# Designing a minibinder against a bacterial XRE family regulator

A single methionine stood out at this site, the one hydrophobic side chain among polar and charged neighbours. It belonged to the target, a bacterial XRE family transcriptional regulator, and the binder was a helical miniprotein of 72 residues. All structures and binding verdicts here came from computation, not experiment.

Target sequence: MATFGEFLRSERDKKGLNQSDFGQEVGVIMTDLSKIENGRKKFPYSNFQKLAVFLNKDIEKLKNLYVADILVEEAHKYNCSDSVFSVAESQSKYLRNKNVKQGELEL

Starting binder: SEIEEAFEELLDIEEPTEEEQRILEILYNTLDDLRRRRERRGHHHHLSPEDQILLIIAIIAIIILFAIRAAQ

The predicted pose of the binder on its target:
């Protein structure tokens, strides 16, 4: 699945639903769903639990796919090379390890 | 490609009127149906009579949408 919108369209096709019926299940009007599938609008995060339940998918995996779109858009906005994602991964690991060493409740 | 360019422009309408909304729903349903039919037929398909009718409906919807917006 390349983009979050393309992922949604693929899942909708698997269920054999048109945009109106799928939208009713996940709480998005039909024309907004068309925009979301085509990358013009972001899926409303408040509806993520409903989406995860309807698709029978792990909400964490859906969040990662959703946020990945945002990261790629930001990286392309500044013309970053793909190495920016390796830097981001290293920074994330550094921050997790720093918080653990400081004895915070986060495990 | 002119249909694709029109579709891209119409997707960017942020606050459609009630009339525009109804026509956009027709357009998006029709284009989604055409896409799904094309994917079922594979690479080298030709337009069936039903595909031709759907294409005409999409073109009419596009023309009406641009006419409404030009009148505003």
């Amino acid at each position: 699945m390349a983009t979050f919108g393309e992922f949604l369209r693929s899942e909708r096709d698997k269920k054999g639903l048109n945009q109106s019926d799928f939208g009713q299940e996940v709480g998005v009007i039909m024309t907004d769903l068309s925009k979301i599938e085509n990358g013009r609008k972001k899926f409303p995060y408040s509806n993520f639990q409903k989406l995860a339940v309807f698709l029978n998918k792990d909400i964490e995996k859906l969040k990662n796919l959703y946020v990945a779109d945002i990261l790629v858009e930001e990286a392309h906005k500044y013309n970053c090379s793909d190495s920016v994602f390796s830097v981001a991964e290293s920074q994330s690991k550094y921050l997790r390890n720093k918080n653990v060493k400081q004895g915070e409740l986060e495990l | 490609s002119e249909i694709e360019e029109a579709f891209e422009e119409l997707l960017d309408i942020e606050e459609p009127t009630e009339e525009e909304q109804r026509i956009l729903e027709i357009l998006y349903n029709t284009l989604d149906d055409l896409r799904r039919r094309r994917e079922r037929r594979g690479h080298h398909h030709h337009l069936s009579p039903e595909d031709q009718i759907l294409l005409i409906i999409a073109i009419i919807a596009i023309i009406i949408l641009f006419a409404i917006r030009a009148a505003q």

At the start, the binder's first helix faced target Lys35, Asn38 and Arg40. Its second helix crossed target Met30 and reached a charged patch of Arg9, Arg12 and Asp13. Each step mutated the incumbent, the best design up to that point.

## Step 1: Leu11Glu

Leu11Glu was classed as affinity-enhancing in the prediction and became the incumbent. In the binder's first helix, leucine had rested against target Lys35, Asn38 and Arg40. Glutamate still touched Lys35, hydrogen-bonded to it through the backbone, and added a hydrogen bond to target Ser34 and a salt bridge to Arg40. Binder Asp12 switched its salt bridge from Arg40 to Lys35. An acid plausibly suited this basic surface.

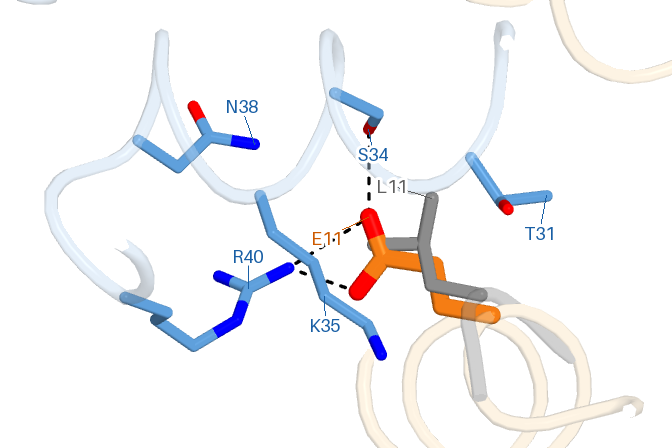
Leu11Glu near target Ser34, Lys35 and Arg40, with the old binder laid onto the new pose, the old side chain gray, the new one orange and target residues blue. Here and below, any dashes link polar atoms that lie close in one sampled model; a bond that most other predictions lack is treated as absent in the text.

## Step 2: Glu11Trp

On a first look at the model, Glu11Trp seemed binding-neutral, and the incumbent stayed. Tryptophan gave up glutamate's polar bonds but lay across target Ser34, Lys35, Asn38 and Arg40. Binder Asp12 lost its salt bridge, while binder Gln21 gained a hydrogen bond to target Thr31. Broad surface contact may have offset the lost charge pairing.

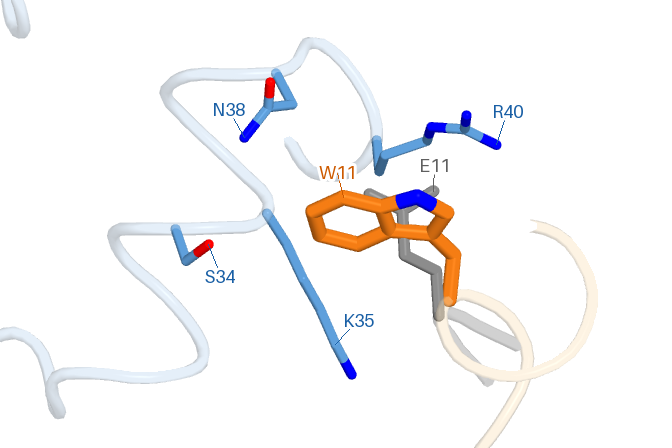
Glu11Trp near target Ser34, Lys35, Asn38 and Arg40, with the old binder laid onto the new pose.

## Step 3: Glu11Ala

Swapping in Glu11Ala was predicted to leave a far weaker binder, and it was discarded. The variant could not be placed reliably on the target. A methyl group presumably could neither replace glutamate's bonds to target Ser34 and Arg40 nor cover much surface.

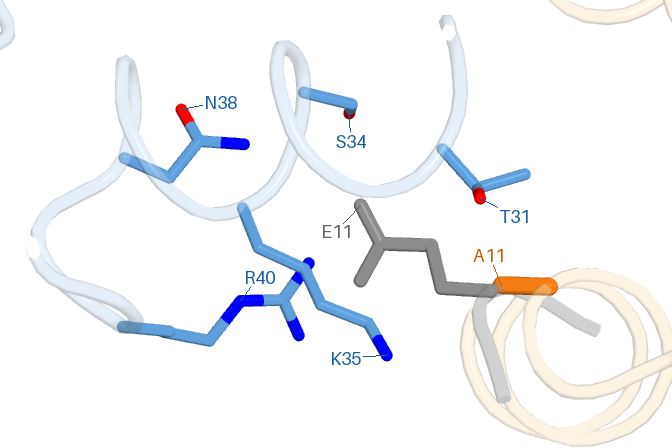
Glu11Ala with target Ser34, Lys35 and Arg40.

## Step 4: Asp12Tyr

The computed affinity of Asp12Tyr came out behind the incumbent's. Aspartate, in the binder's first helix, had formed a salt bridge with target Lys35, whereas tyrosine merely leaned against it. The charge pair seemed worth more than the ring, and Asp12 stayed.

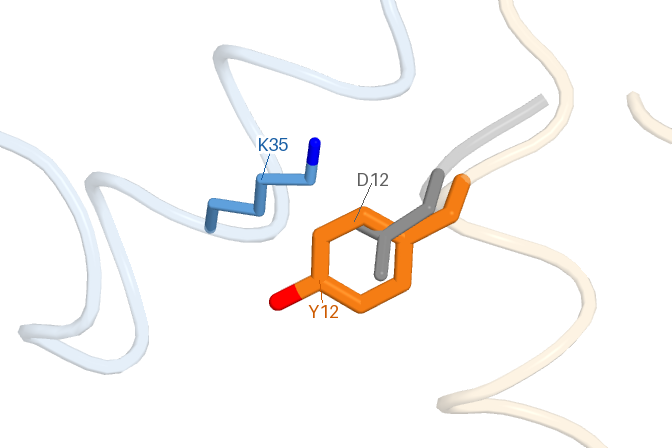
Asp12Tyr with target Lys35.

## Step 5: Glu11Phe

Glu11Phe was predicted to be affinity-reducing and was dropped. Phenylalanine lost glutamate's bonds and found no lasting contact with the target. Binder Glu5 now paired with target Arg40, and binder Glu8 reached target Ser34 and Lys35, suggesting that the helix had shifted. An aromatic ring alone evidently did not reproduce tryptophan's fit.

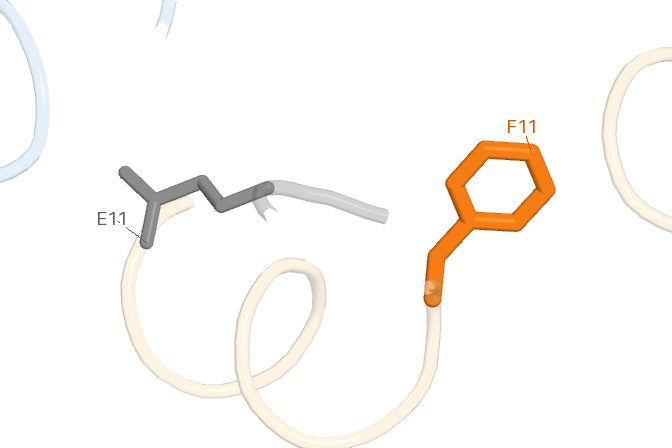
Glu11Phe, with the old binder laid onto the new pose and no target residue near enough to draw.

## Step 6: Glu8Arg and Glu11Ser

In the model, Glu8Arg with Glu11Ser seemed to hurt binding, and neither was kept. Binder Glu8 had formed a salt bridge with target Arg40, and arginine put a like charge there instead. Serine at position 11 retained only the backbone hydrogen bond to target Lys35. Either mutation could have caused the loss.

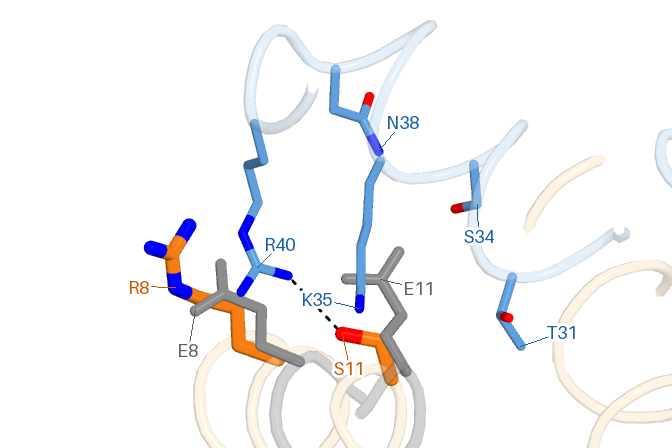
Glu8Arg and Glu11Ser with target Ser34, Lys35 and Arg40.

## Step 7: Asp32Lys

Introducing Asp32Lys was expected to weaken binding greatly, so the incumbent stood. Aspartate, in the binder's second helix, had paired with target Arg12 despite lying near target Asp13. With lysine, no dependable complex emerged. The reversal probably replaced attraction to Arg12 with repulsion.

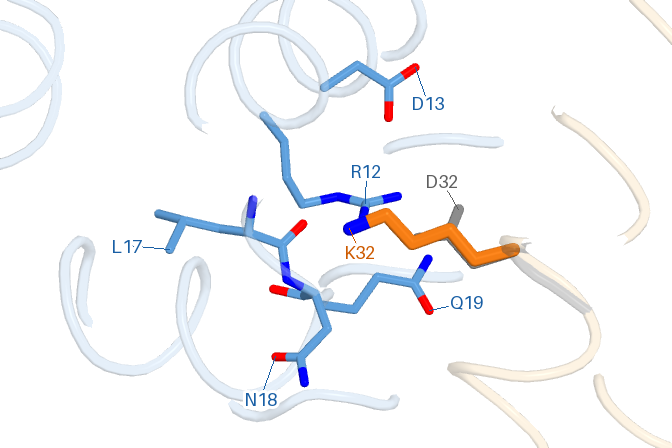
Asp32Lys near target Arg12 and Asp13, with the variant laid onto the earlier design's pose.

## Step 8: Arg35Ile

Set against the incumbent, Arg35Ile fell far behind in predicted affinity and was rejected. Binder Arg35, in the second helix, had lain against target Arg9 and formed a salt bridge with target Asp13, despite the positive charges of Arg9 and Arg12 nearby. The isoleucine variant had no trustworthy placement. A branched hydrocarbon likely offered little to this charged patch.

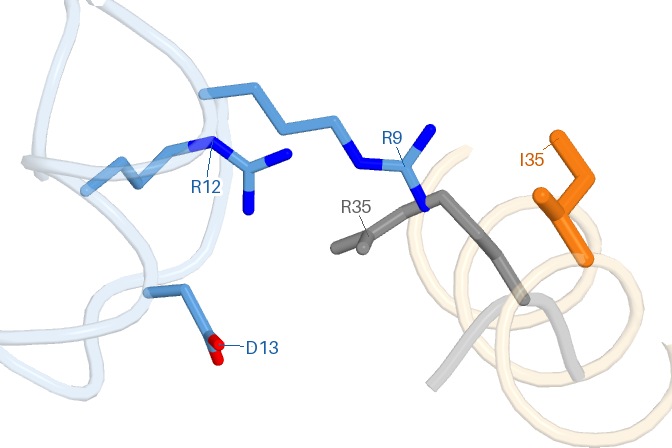
Arg35Ile with target Arg9, Arg12 and Asp13.

## Step 9: Glu11Val

Glu11Val was classed as strongly affinity-reducing in the prediction and was set aside. As with alanine, the model settled on no convincing arrangement. Valine lacked glutamate's carboxylate and was perhaps too short to make up for it by lying along target Ser34 and Lys35.

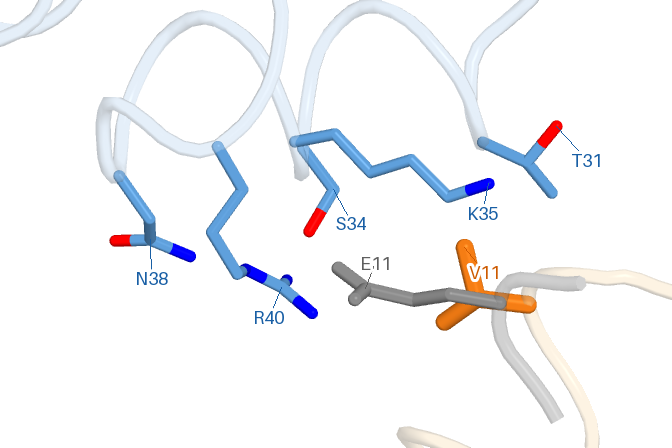
Glu11Val with target Ser34, Lys35 and Arg40.

## Step 10: Tyr28Leu

Tyr28Leu appeared to help modelled binding and became the incumbent. Tyrosine, midway along the binder's second helix, had touched target Met30, Thr31 and Ser34, while leucine touched only Met30. A compact aliphatic side chain may have fitted the methionine better, although the contacts alone did not explain the gain.

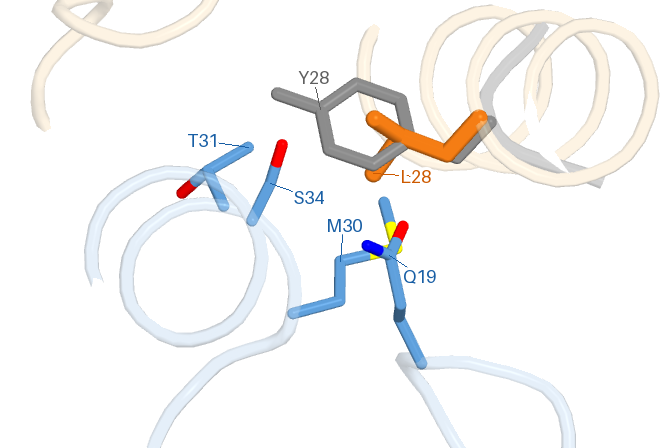
Tyr28Leu with target Met30, Thr31 and Ser34.

## Step 11: Gln21His

Swapping in Gln21His gave a binder predicted to be stronger, and it was carried forward. Early in the binder's second helix, glutamine had rested against target Met30, and histidine did the same. The unchanged contact left the improvement unexplained.

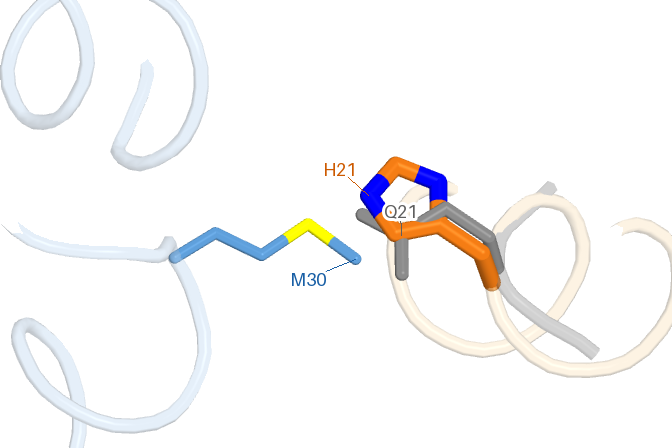
Gln21His with target Met30.

## Step 12: Asp33Glu and Ala61Leu

With Asp33Glu and Ala61Leu together, computed affinity came out ahead, and both joined the incumbent. Neither binder position, 33 in the second helix or 61 in the third, touched the target consistently before or after. An effect on the binder's own fold was possible, but neither mutation could be credited separately.

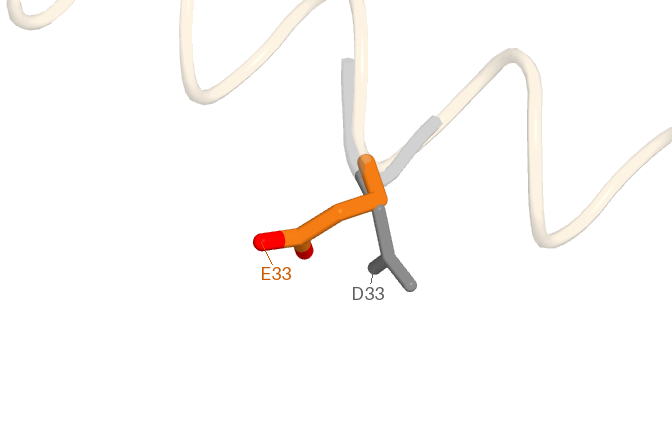
Asp33Glu, with no target residue near enough to draw.

## Step 13: Phe7Tyr

Phe7Tyr was predicted to reduce affinity sharply and was not kept. Phenylalanine, in the binder's first helix, had only grazed target Ser34 and Arg40. Tyrosine's hydroxyl allowed a hydrogen bond to Ser34, so the contacts did not account for the loss. An added hydrogen bond was no guarantee of a better design.

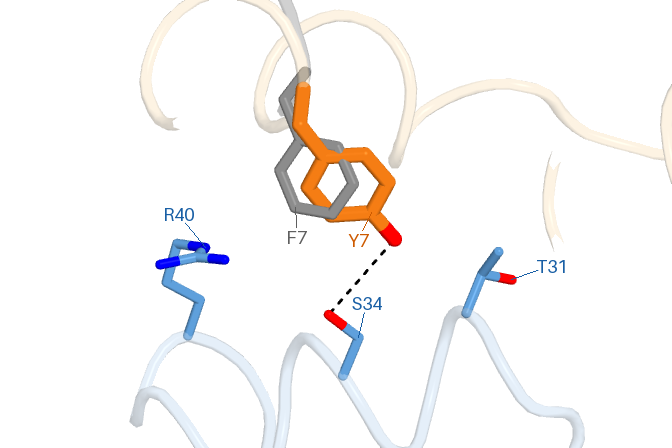
Phe7Tyr with target Thr31, Ser34 and Arg40.

## Step 14: Glu11Leu

The reversion Glu11Leu looked binding-neutral in the model, and glutamate stayed. Leucine surrendered the polar bonds, including the salt bridge to target Arg40, but settled against target Thr31, Ser34 and Lys35. Glutamate had beaten leucine in step 1, so its advantage apparently depended on the rest of the binder, which had since changed.

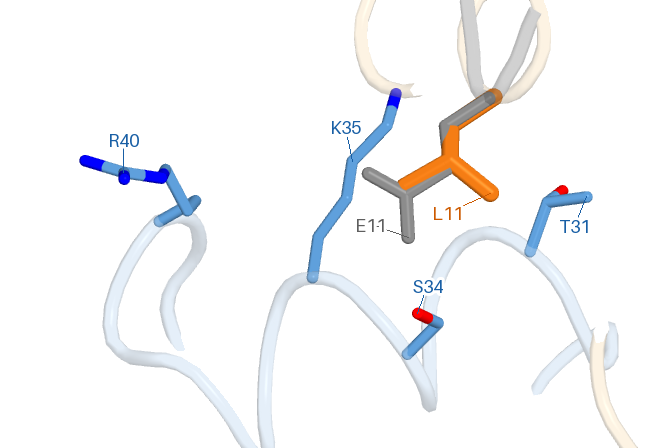
Glu11Leu with target Thr31, Ser34, Lys35 and Arg40.

## Step 15: Arg35Asp

Substituting Arg35Asp was expected to leave a weaker binder, and it was dropped. Aspartate removed the like-charge encounters with target Arg9 and Arg12, but lost the salt bridge to target Asp13 and scarcely reached Arg9. Binder Glu39 gained a salt bridge to Arg9, which apparently did not compensate.

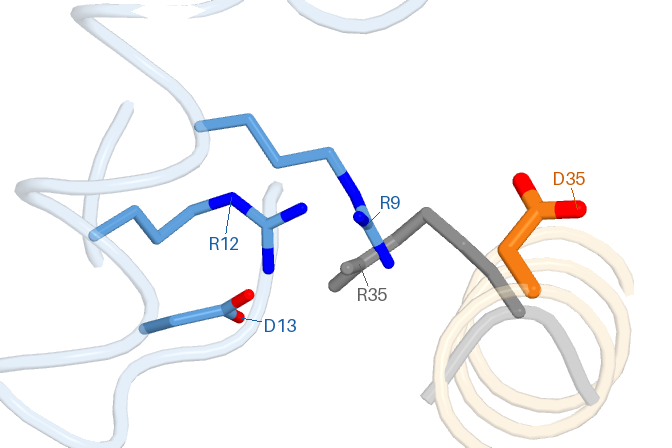
Arg35Asp with target Arg9, Arg12 and Asp13.

## Step 16: Asp32Glu

The predicted affinity of Asp32Glu came out far behind, and aspartate remained. Glutamate kept the salt bridge to target Arg12 and still lay near target Asp13, but it also approached target Glu37. The extra methylene may have carried the charge into a more repulsive spot. Together with the lysine result, this suggested that both charge and length mattered.

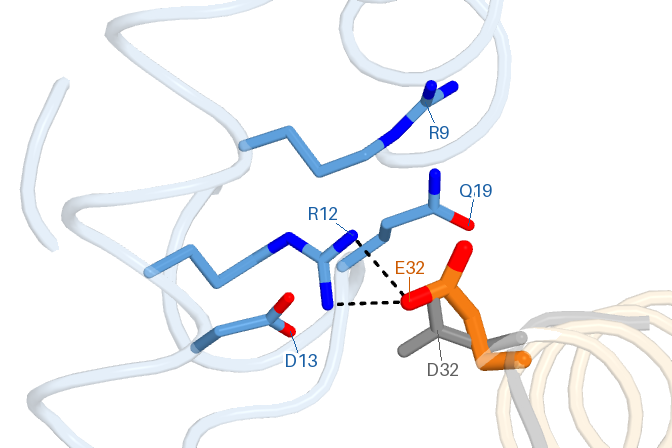
Asp32Glu with target Arg9, Arg12, Asp13 and Gln19.

## Step 17: Glu11Gln and His21Tyr

Glu11Gln with His21Tyr was classed as strongly affinity-reducing by the prediction, and both were discarded. Glutamine kept glutamate's contacts with target Ser34 and Lys35, but the salt bridge to target Arg40 became a hydrogen bond. Tyrosine touched target Met30 as histidine had, and binder Leu28 gained contact with Ser34. Lost charge or added bulk might have been responsible, but the pairing hid which.

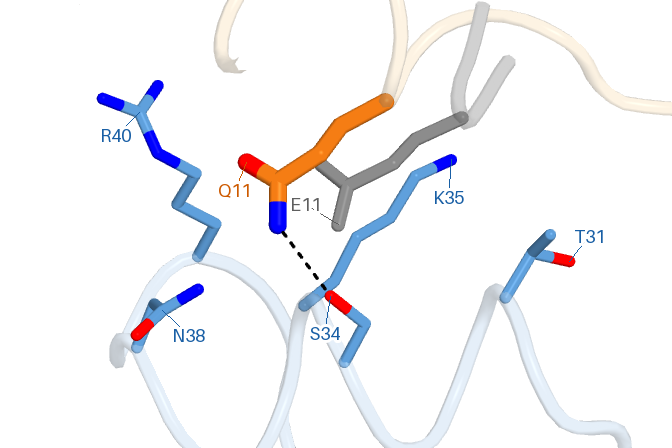
Glu11Gln with target Ser34, Lys35 and Arg40.

## Step 18: Arg35Glu

Arg35Glu seemed to hurt computed binding, and the incumbent held. Glutamate still lay against target Arg9, and binder Asp32 and Glu39 gained salt bridges to that arginine. The pairing with target Asp13 was gone, however. Isoleucine, aspartate and glutamate all lacked the positive charge that it required, which plausibly explained why each trailed arginine.

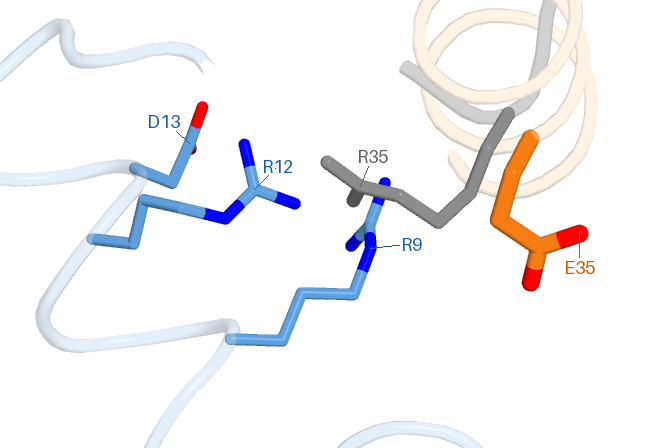
Arg35Glu with target Arg9, Arg12 and Asp13.

## The resulting design

The overall best design came from step 12 and carried Leu11Glu, Gln21His, Tyr28Leu, Asp33Glu and Ala61Leu. It was predicted to bind far better than the starting design, with a confidently modelled interface.

Final binder: SEIEEAFEELEDIEEPTEEEHRILEILLNTLDELRRRRERRGHHHHLSPEDQILLIIAIILIIILFAIRAAQ

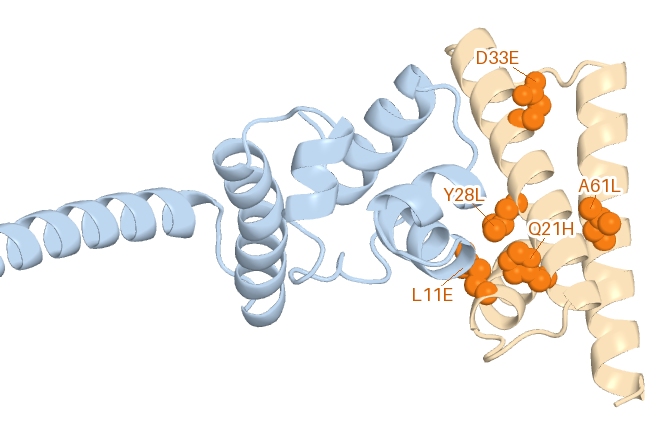
The whole final complex, with the target pale blue, the binder pale orange and side chains that differ from the start as orange spheres.

## What the target wanted from a binder

Along the binder's first helix, the predictions favored acids facing the target's basic residues: Glu8 and Glu11 toward Arg40, and Asp12 toward Lys35. Position 11 also accepted tryptophan or, in the later background, leucine, but alanine, valine and phenylalanine fared poorly. Tyrosine was disfavored at binder positions 7 and 12.

Around target Met30, the predictions favored histidine over glutamine at binder position 21 and leucine over tyrosine at 28. Binder Glu25 and Asn29, which were never varied, hydrogen-bonded to target Ser20 and Asn18 respectively.

At the charged patch, the predictions favored a short acid at binder position 32 for target Arg12 and arginine at 35 for target Asp13. The changes to avoid there were lengthening or reversing the acid, and replacing the arginine with an acid or a branched hydrophobic side chain.